# Mutations in a minibinder against a tetratrico peptide repeat protein

The target is a tetratrico peptide repeat group 5 domain-containing protein from Bacillaceae.

Target sequence: MERCIIMDGLEQAIMYRKEGQLEQAKKLIMQALQEQPNDPYTLLEAGYVHDQMELAPQAINYYEQALDNGLFGDHRKDGLLCLGSSYRAVGLYEKAKETLEIGMSEFPSCNEMYIFFAMTLYNLGDYDLAMEILLSKLAETSSDGGIQKYEEAIKFYSTRLDETFN

Starting binder sequence: SREVPSNAILFSLGASSYSVFRYHLKQALRERGEESDPDEDELAAAYVRENLGEDATYYVEDNIVYFVSESGEVYSYDEVLAMAEAAA

All structures and binding effects described here are computational predictions, which only experiments could confirm.

## 1. Leu10→Glu and Ser19→Phe

In the starting binder, the loop residue Leu10 hydrogen-bonds through its backbone to target Ser105, while Ser19, in the first helix, touches target Ile133. With both mutated, the modelled interaction gets weaker, and the starting design is kept. Phe19 adds contacts with target Tyr114 and Glu132, but binder Arg22 stops packing against Glu132 and Glu10 loses the backbone bond. These losses may outweigh the ring's added contact.

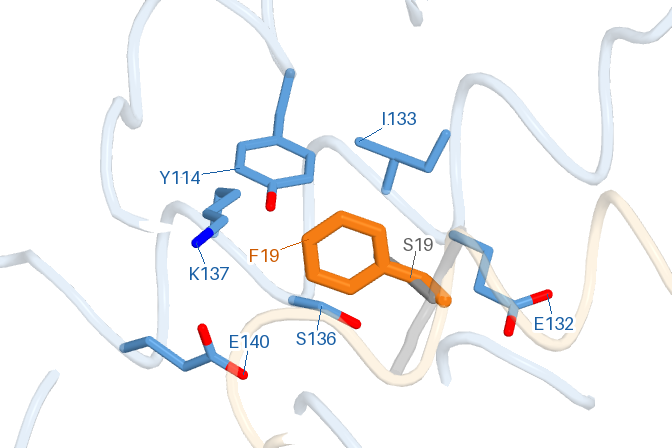
Ser19→Phe near target Tyr114, Glu132 and Ile133, with the old side chain gray, the new one orange and target residues blue. In every panel, a dashed line is a polar contact in that particular model; the text counts only contacts that most of the models share.

## 2. Ser16→Trp, Arg22→Leu and Asp39→Trp

The backbone of binder Ser16 bonds to target Lys137, while Arg22 and the second helix's Asp39 form salt bridges with target Glu132 and Arg160, respectively. Replacing all three weakens the modelled interaction. Trp16 rests against target Glu140, but both bridges vanish, as does one between binder Lys26 and target Asp128. Lost charge pairing is a plausible cause.

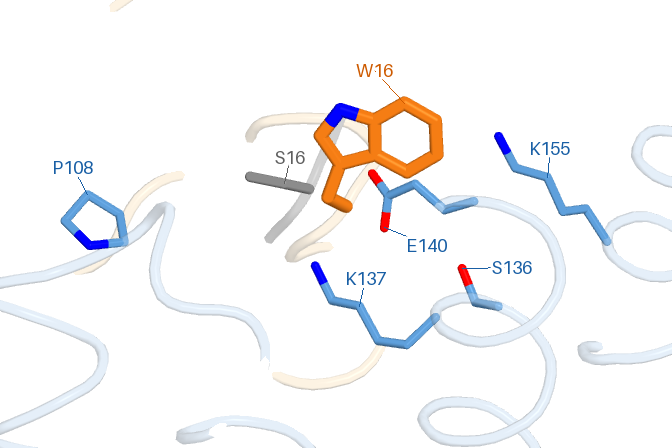
Ser16→Trp beside target Ser136, Lys137 and Glu140.

## 3. Leu10→Phe, Arg22→Ile and Tyr23→Trp

Alongside Leu10 and Arg22, this trial alters binder Tyr23, which lies on the target's hydrophobic Phe117, Leu121 and Leu129. The modelled interaction becomes much weaker. The binder cannot be placed reliably, so contacts offer no explanation.

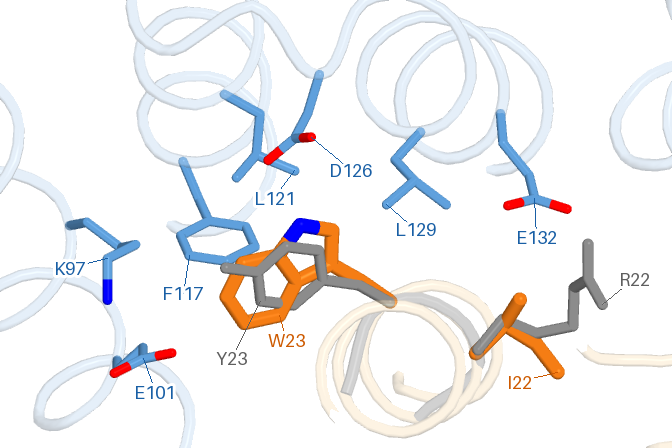
Tyr23→Trp and Arg22→Ile with target Phe117, Leu121, Leu129 and Glu132.

## 4. Ile9→Leu and Asp78→Glu

Ile9, in the binder's loop, only grazes target Ile102 and Ser105, and Asp78, in its third helix, has no lasting target contact. The modelled interaction gets stronger, and both mutations are carried forward. Leu9 settles against target Glu101, Ile102 and Ser105, whereas Glu78 remains unengaged. Moving the branch point further from the backbone probably improves the fit at position 9, although that mutation is not tested alone.

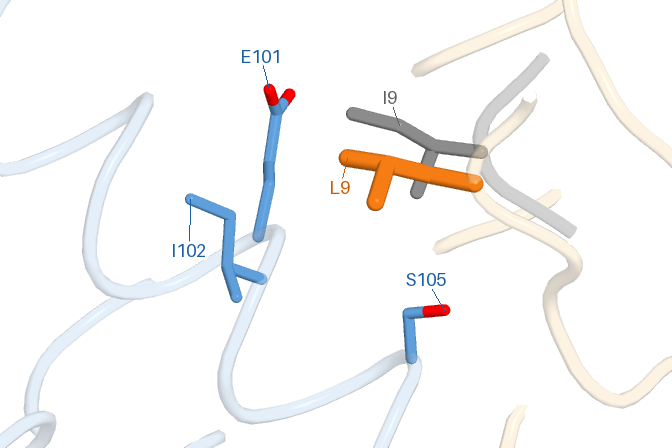
Ile9→Leu beside target Glu101, Ile102 and Ser105.

## 5. Leu9→Met, Leu10→Gln and Tyr23→Ile

Binder Leu9 and Leu10 both meet target Ser105, and Tyr23 now touches target Lys97 as well as the hydrophobic patch. Relative to the best design so far, these mutations leave the modelled interaction far weaker. Met9 and Gln10 preserve the loop's contacts, but Ile23 gives up target Lys97 and Phe117 while gaining Ile133. A short, branched side chain seems unable to span the surface that the ring covers.

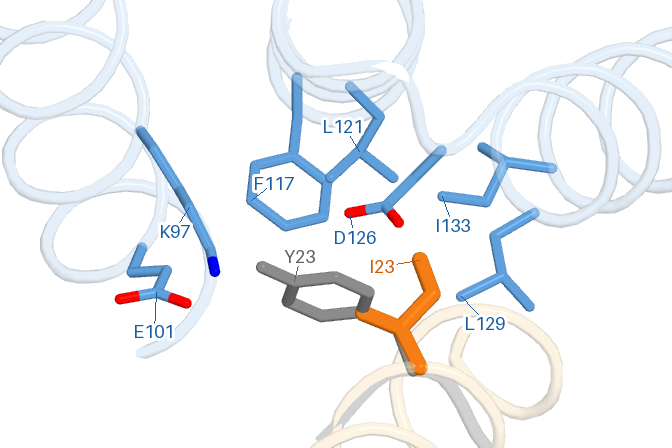
Tyr23→Ile with target Lys97, Phe117, Leu121, Leu129 and Ile133.

## 6. Val20→Tyr and Arg30→Asn

On the binder's first helix, Val20 nestles among target Met104, Tyr114 and Phe117, and Arg30 pairs with target Asp126. A much weaker modelled interaction follows. Tyr20 keeps the valine's partners and hydrogen-bonds to target Glu101, which loses its contacts with binder Phe11 and His24. Binder Ser12 gains target Pro108, and Asn30 forms no bridge. The bulky ring may displace useful neighbours.

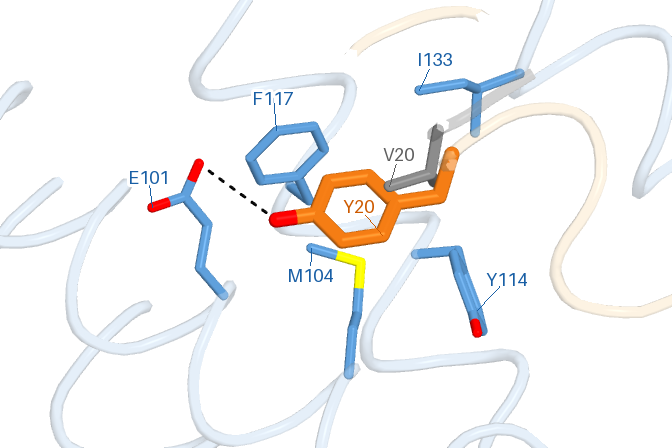
Val20→Tyr among target Glu101, Met104, Tyr114 and Phe117.

## 7. Ala15→Gly and Glu70→Asp

Both positions lie in binder loops, with Ala15 brushing target Glu140 and Glu70 making no persistent contact. The pair strengthens the modelled interaction and is retained. Neither new residue gains a partner, but binder Ser16 now leans on target Ser136 and Lys137, exchanging its backbone bond to Lys137 for a side-chain one. Glycine's flexibility may let the start of the helix sit more snugly.

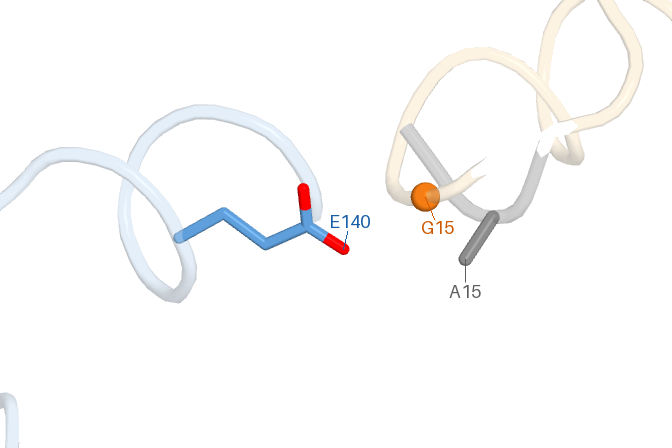
Ala15→Gly near target Glu140.

## 8. Ser17→Pro and Val20→Gln

Binder Ser17 hydrogen-bonds to target Tyr114, and Val20's hydrophobic surroundings now include target Ile133. Here the modelled interaction weakens sharply. Pro17 touches Tyr114 without the bond, and Gln20 loses target Phe117 and Ile133. Either the missing hydroxyl or a polar amide in a nonpolar site could be responsible.

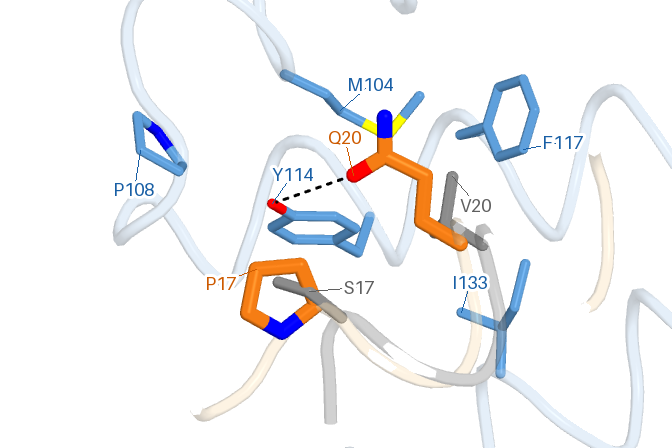
Val20→Gln and Ser17→Pro with target Met104, Tyr114, Phe117 and Ile133.

## 9. Phe11→Trp and Val20→Arg

Phe11, in the binder's loop, lies against target Glu101 and Ser105, while Val20 occupies the hydrophobic site. The modelled interaction gets far weaker, and no dependable arrangement of the complex emerges. Burying arginine's charge would probably be costly, though the larger ring at position 11 may contribute.

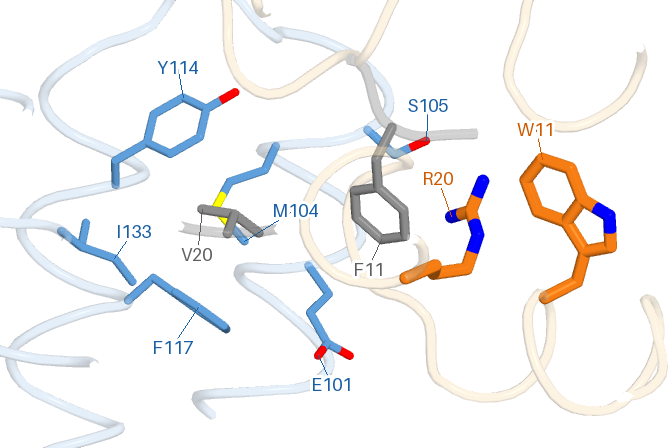
Val20→Arg and Phe11→Trp, superimposed on the earlier design, with target Glu101, Met104, Tyr114 and Phe117.

## 10. Leu10→Phe and Gln27→Glu

Binder Leu10 holds target Ser105 through its backbone, and Gln27, in the first helix, just reaches target Asp126. The modelled interaction is essentially unchanged, and neither mutation is kept. Phe10 preserves the bond, which does not directly involve its side chain. Glu27 brings a like charge near Asp126, with no evident net penalty.

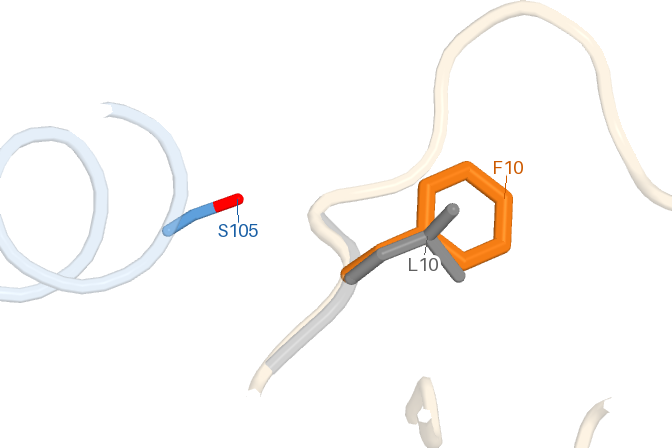
Leu10→Phe beside target Ser105.

## 11. Arg22→Phe and Tyr23→Met

Binder Arg22 pairs with target Glu132, and Tyr23 by now also hydrogen-bonds to target Lys97. Substituting both makes the modelled interaction weaker. Phe22 meets target Thr159 and Met23 stays on the hydrophobic patch, but both polar links disappear. The binder shifts, drawing Ser16 off target Ser136 and Lys137. New contacts, including a bridge from binder Lys26 to Glu132, apparently fail to compensate.

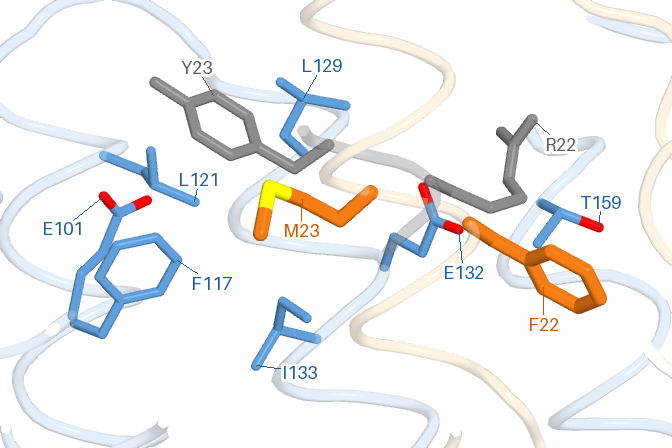
Tyr23→Met and Arg22→Phe with target Phe117, Leu129, Glu132 and Thr159.

## 12. Ser16→Ala, Lys26→Arg and Arg30→Ser

Binder Ser16 contacts target Ser136, Lys137 and Glu140, while further along the helix Lys26 and Arg30 pair with target Asp128 and Asp126, respectively. The result is a stronger modelled interaction, and all three mutations join the best design so far. Arg26 bridges both aspartates and, like binder Arg22, now lies against target Leu129. Ala16 still touches Lys137 and keeps a backbone bond to Glu140, while Ser30 disengages. The broad guanidinium group of Arg26 probably makes Arg30 dispensable.

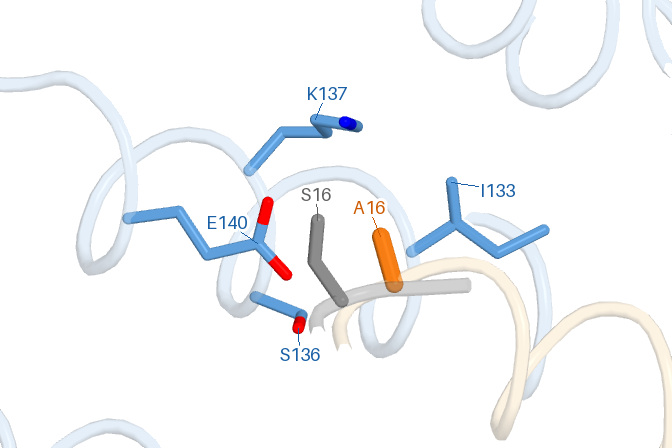
Ser16→Ala beside target Ser136, Lys137 and Glu140.

## 13. Leu9→Arg, Leu10→Arg and Arg26→Lys

The two binder leucines adjoin target Ser105, and Arg26 spans the target's aspartate pair. With these mutations the modelled interaction weakens. The loop keeps its contacts, but Lys26 bridges only target Asp126 and leaves Leu129. This supports a preference for arginine at position 26, although charge beside target Ile102 could also hurt. A new bridge between binder Glu42 and target Arg160 does not offset the changes.

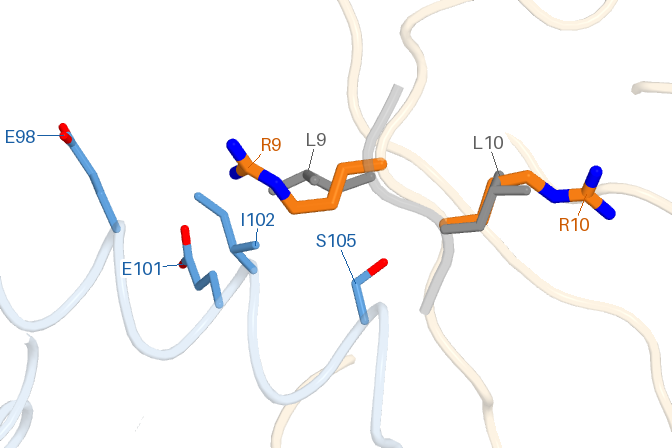
Leu9→Arg and Leu10→Arg near target Glu101, Ile102 and Ser105.

## 14. Leu10→Asp and Tyr23→Phe

Binder Leu10 and Tyr23 hydrogen-bond to target Ser105 and Lys97, respectively. Their replacement greatly weakens the modelled interaction. Phe23 retains the ring's packing but lacks the bonding hydroxyl. The loop also rearranges: binder Asn7 and Ala8 take over Ser105, Leu9 and Phe11 leave target Glu101, and Leu9 leaves target Ile102. Either mutation could be responsible. Asp10 loses the backbone bond just as Glu10 did, suggesting that negative charge suits this position poorly.

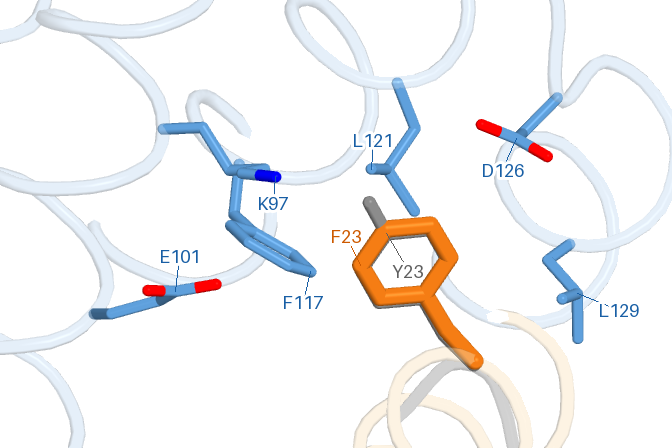
Tyr23→Phe with target Lys97, Phe117, Leu121 and Leu129.

## 15. Gly15→Lys, Ser19→His and Val20→Thr

Binder Gly15 skims target Ser136 and Glu140, Ser19 bonds to target Glu132, and Val20 fills the hydrophobic site. The modelled interaction ends up much weaker. His19 adds a bond to Ser136, but Thr20 loses target Phe117 and Ile133, and binder Ala16 switches its backbone bond to target Lys137. Threonine resembles valine in shape, so its polarity is a likely problem, perhaps compounded by losing the flexible glycine.

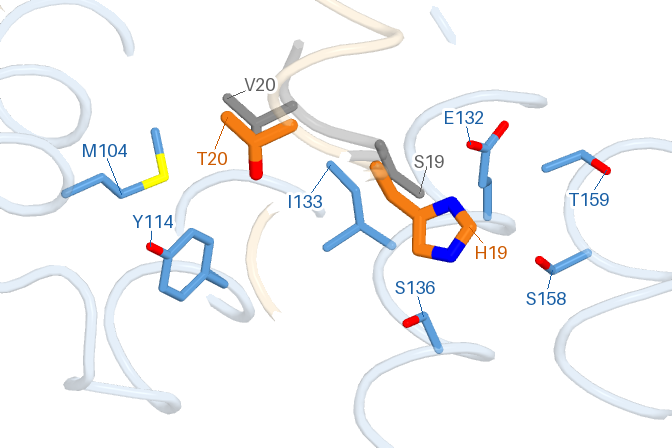
Ser19→His and Val20→Thr with target Met104, Tyr114, Glu132, Ile133 and Ser136.

## 16. Leu9→Phe, Phe11→Leu and Ala16→Leu

Binder Leu9 and Phe11 share target Glu101 and Ser105, and Ala16 sits against target Lys137. Together the mutations give a far weaker modelled interaction. The binder's placement is too uncertain to interpret, so crowding at position 9 or 16 remains conjecture.

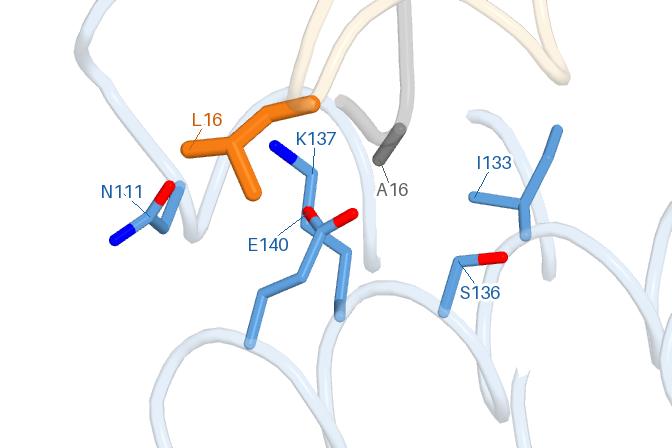
Ala16→Leu near target Ser136, Lys137 and Glu140.

## The resulting design and the target's preferences

The best design overall comes from trial 12 and carries Ile9→Leu, Ala15→Gly, Ser16→Ala, Lys26→Arg, Arg30→Ser, Glu70→Asp and Asp78→Glu. Its modelled interaction is much stronger than that of the starting design, and its interface is predicted with confidence.

Final binder sequence: SREVPSNALLFSLGGASYSVFRYHLRQALSERGEESDPDEDELAAAYVRENLGEDATYYVEDNIVYFVSDSGEVYSYEEVLAMAEAAA

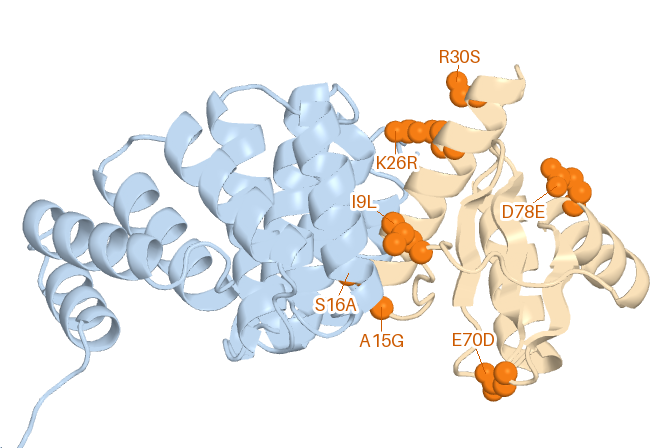
The final complex, with the target pale blue, the binder pale orange and side chains that differ from the start as orange spheres.

Because mutations always come in groups, individual preferences are inferred. The predictions favor a binder helix anchored by Val20 and Tyr23. Position 20 calls for a compact, nonpolar side chain against target Met104, Tyr114, Phe117 and Ile133. Position 23 suits a ring over target Phe117, Leu121 and Leu129, with a hydroxyl for Lys97. Around this core, binder Arg22 and Arg26 complement the target's acidic Glu132, Asp126 and Asp128, while binder Ser17, Ser19 and His24 supply hydrogen bonds.

The predictions also favor small residues at binder positions 15 and 16, and hydrophobic Leu9 and Phe11 flanking the backbone bond to target Ser105. They argue against acidic residues at position 10, bulk or polarity at 20, hydrophobic replacements for Arg22, and giving up Tyr23.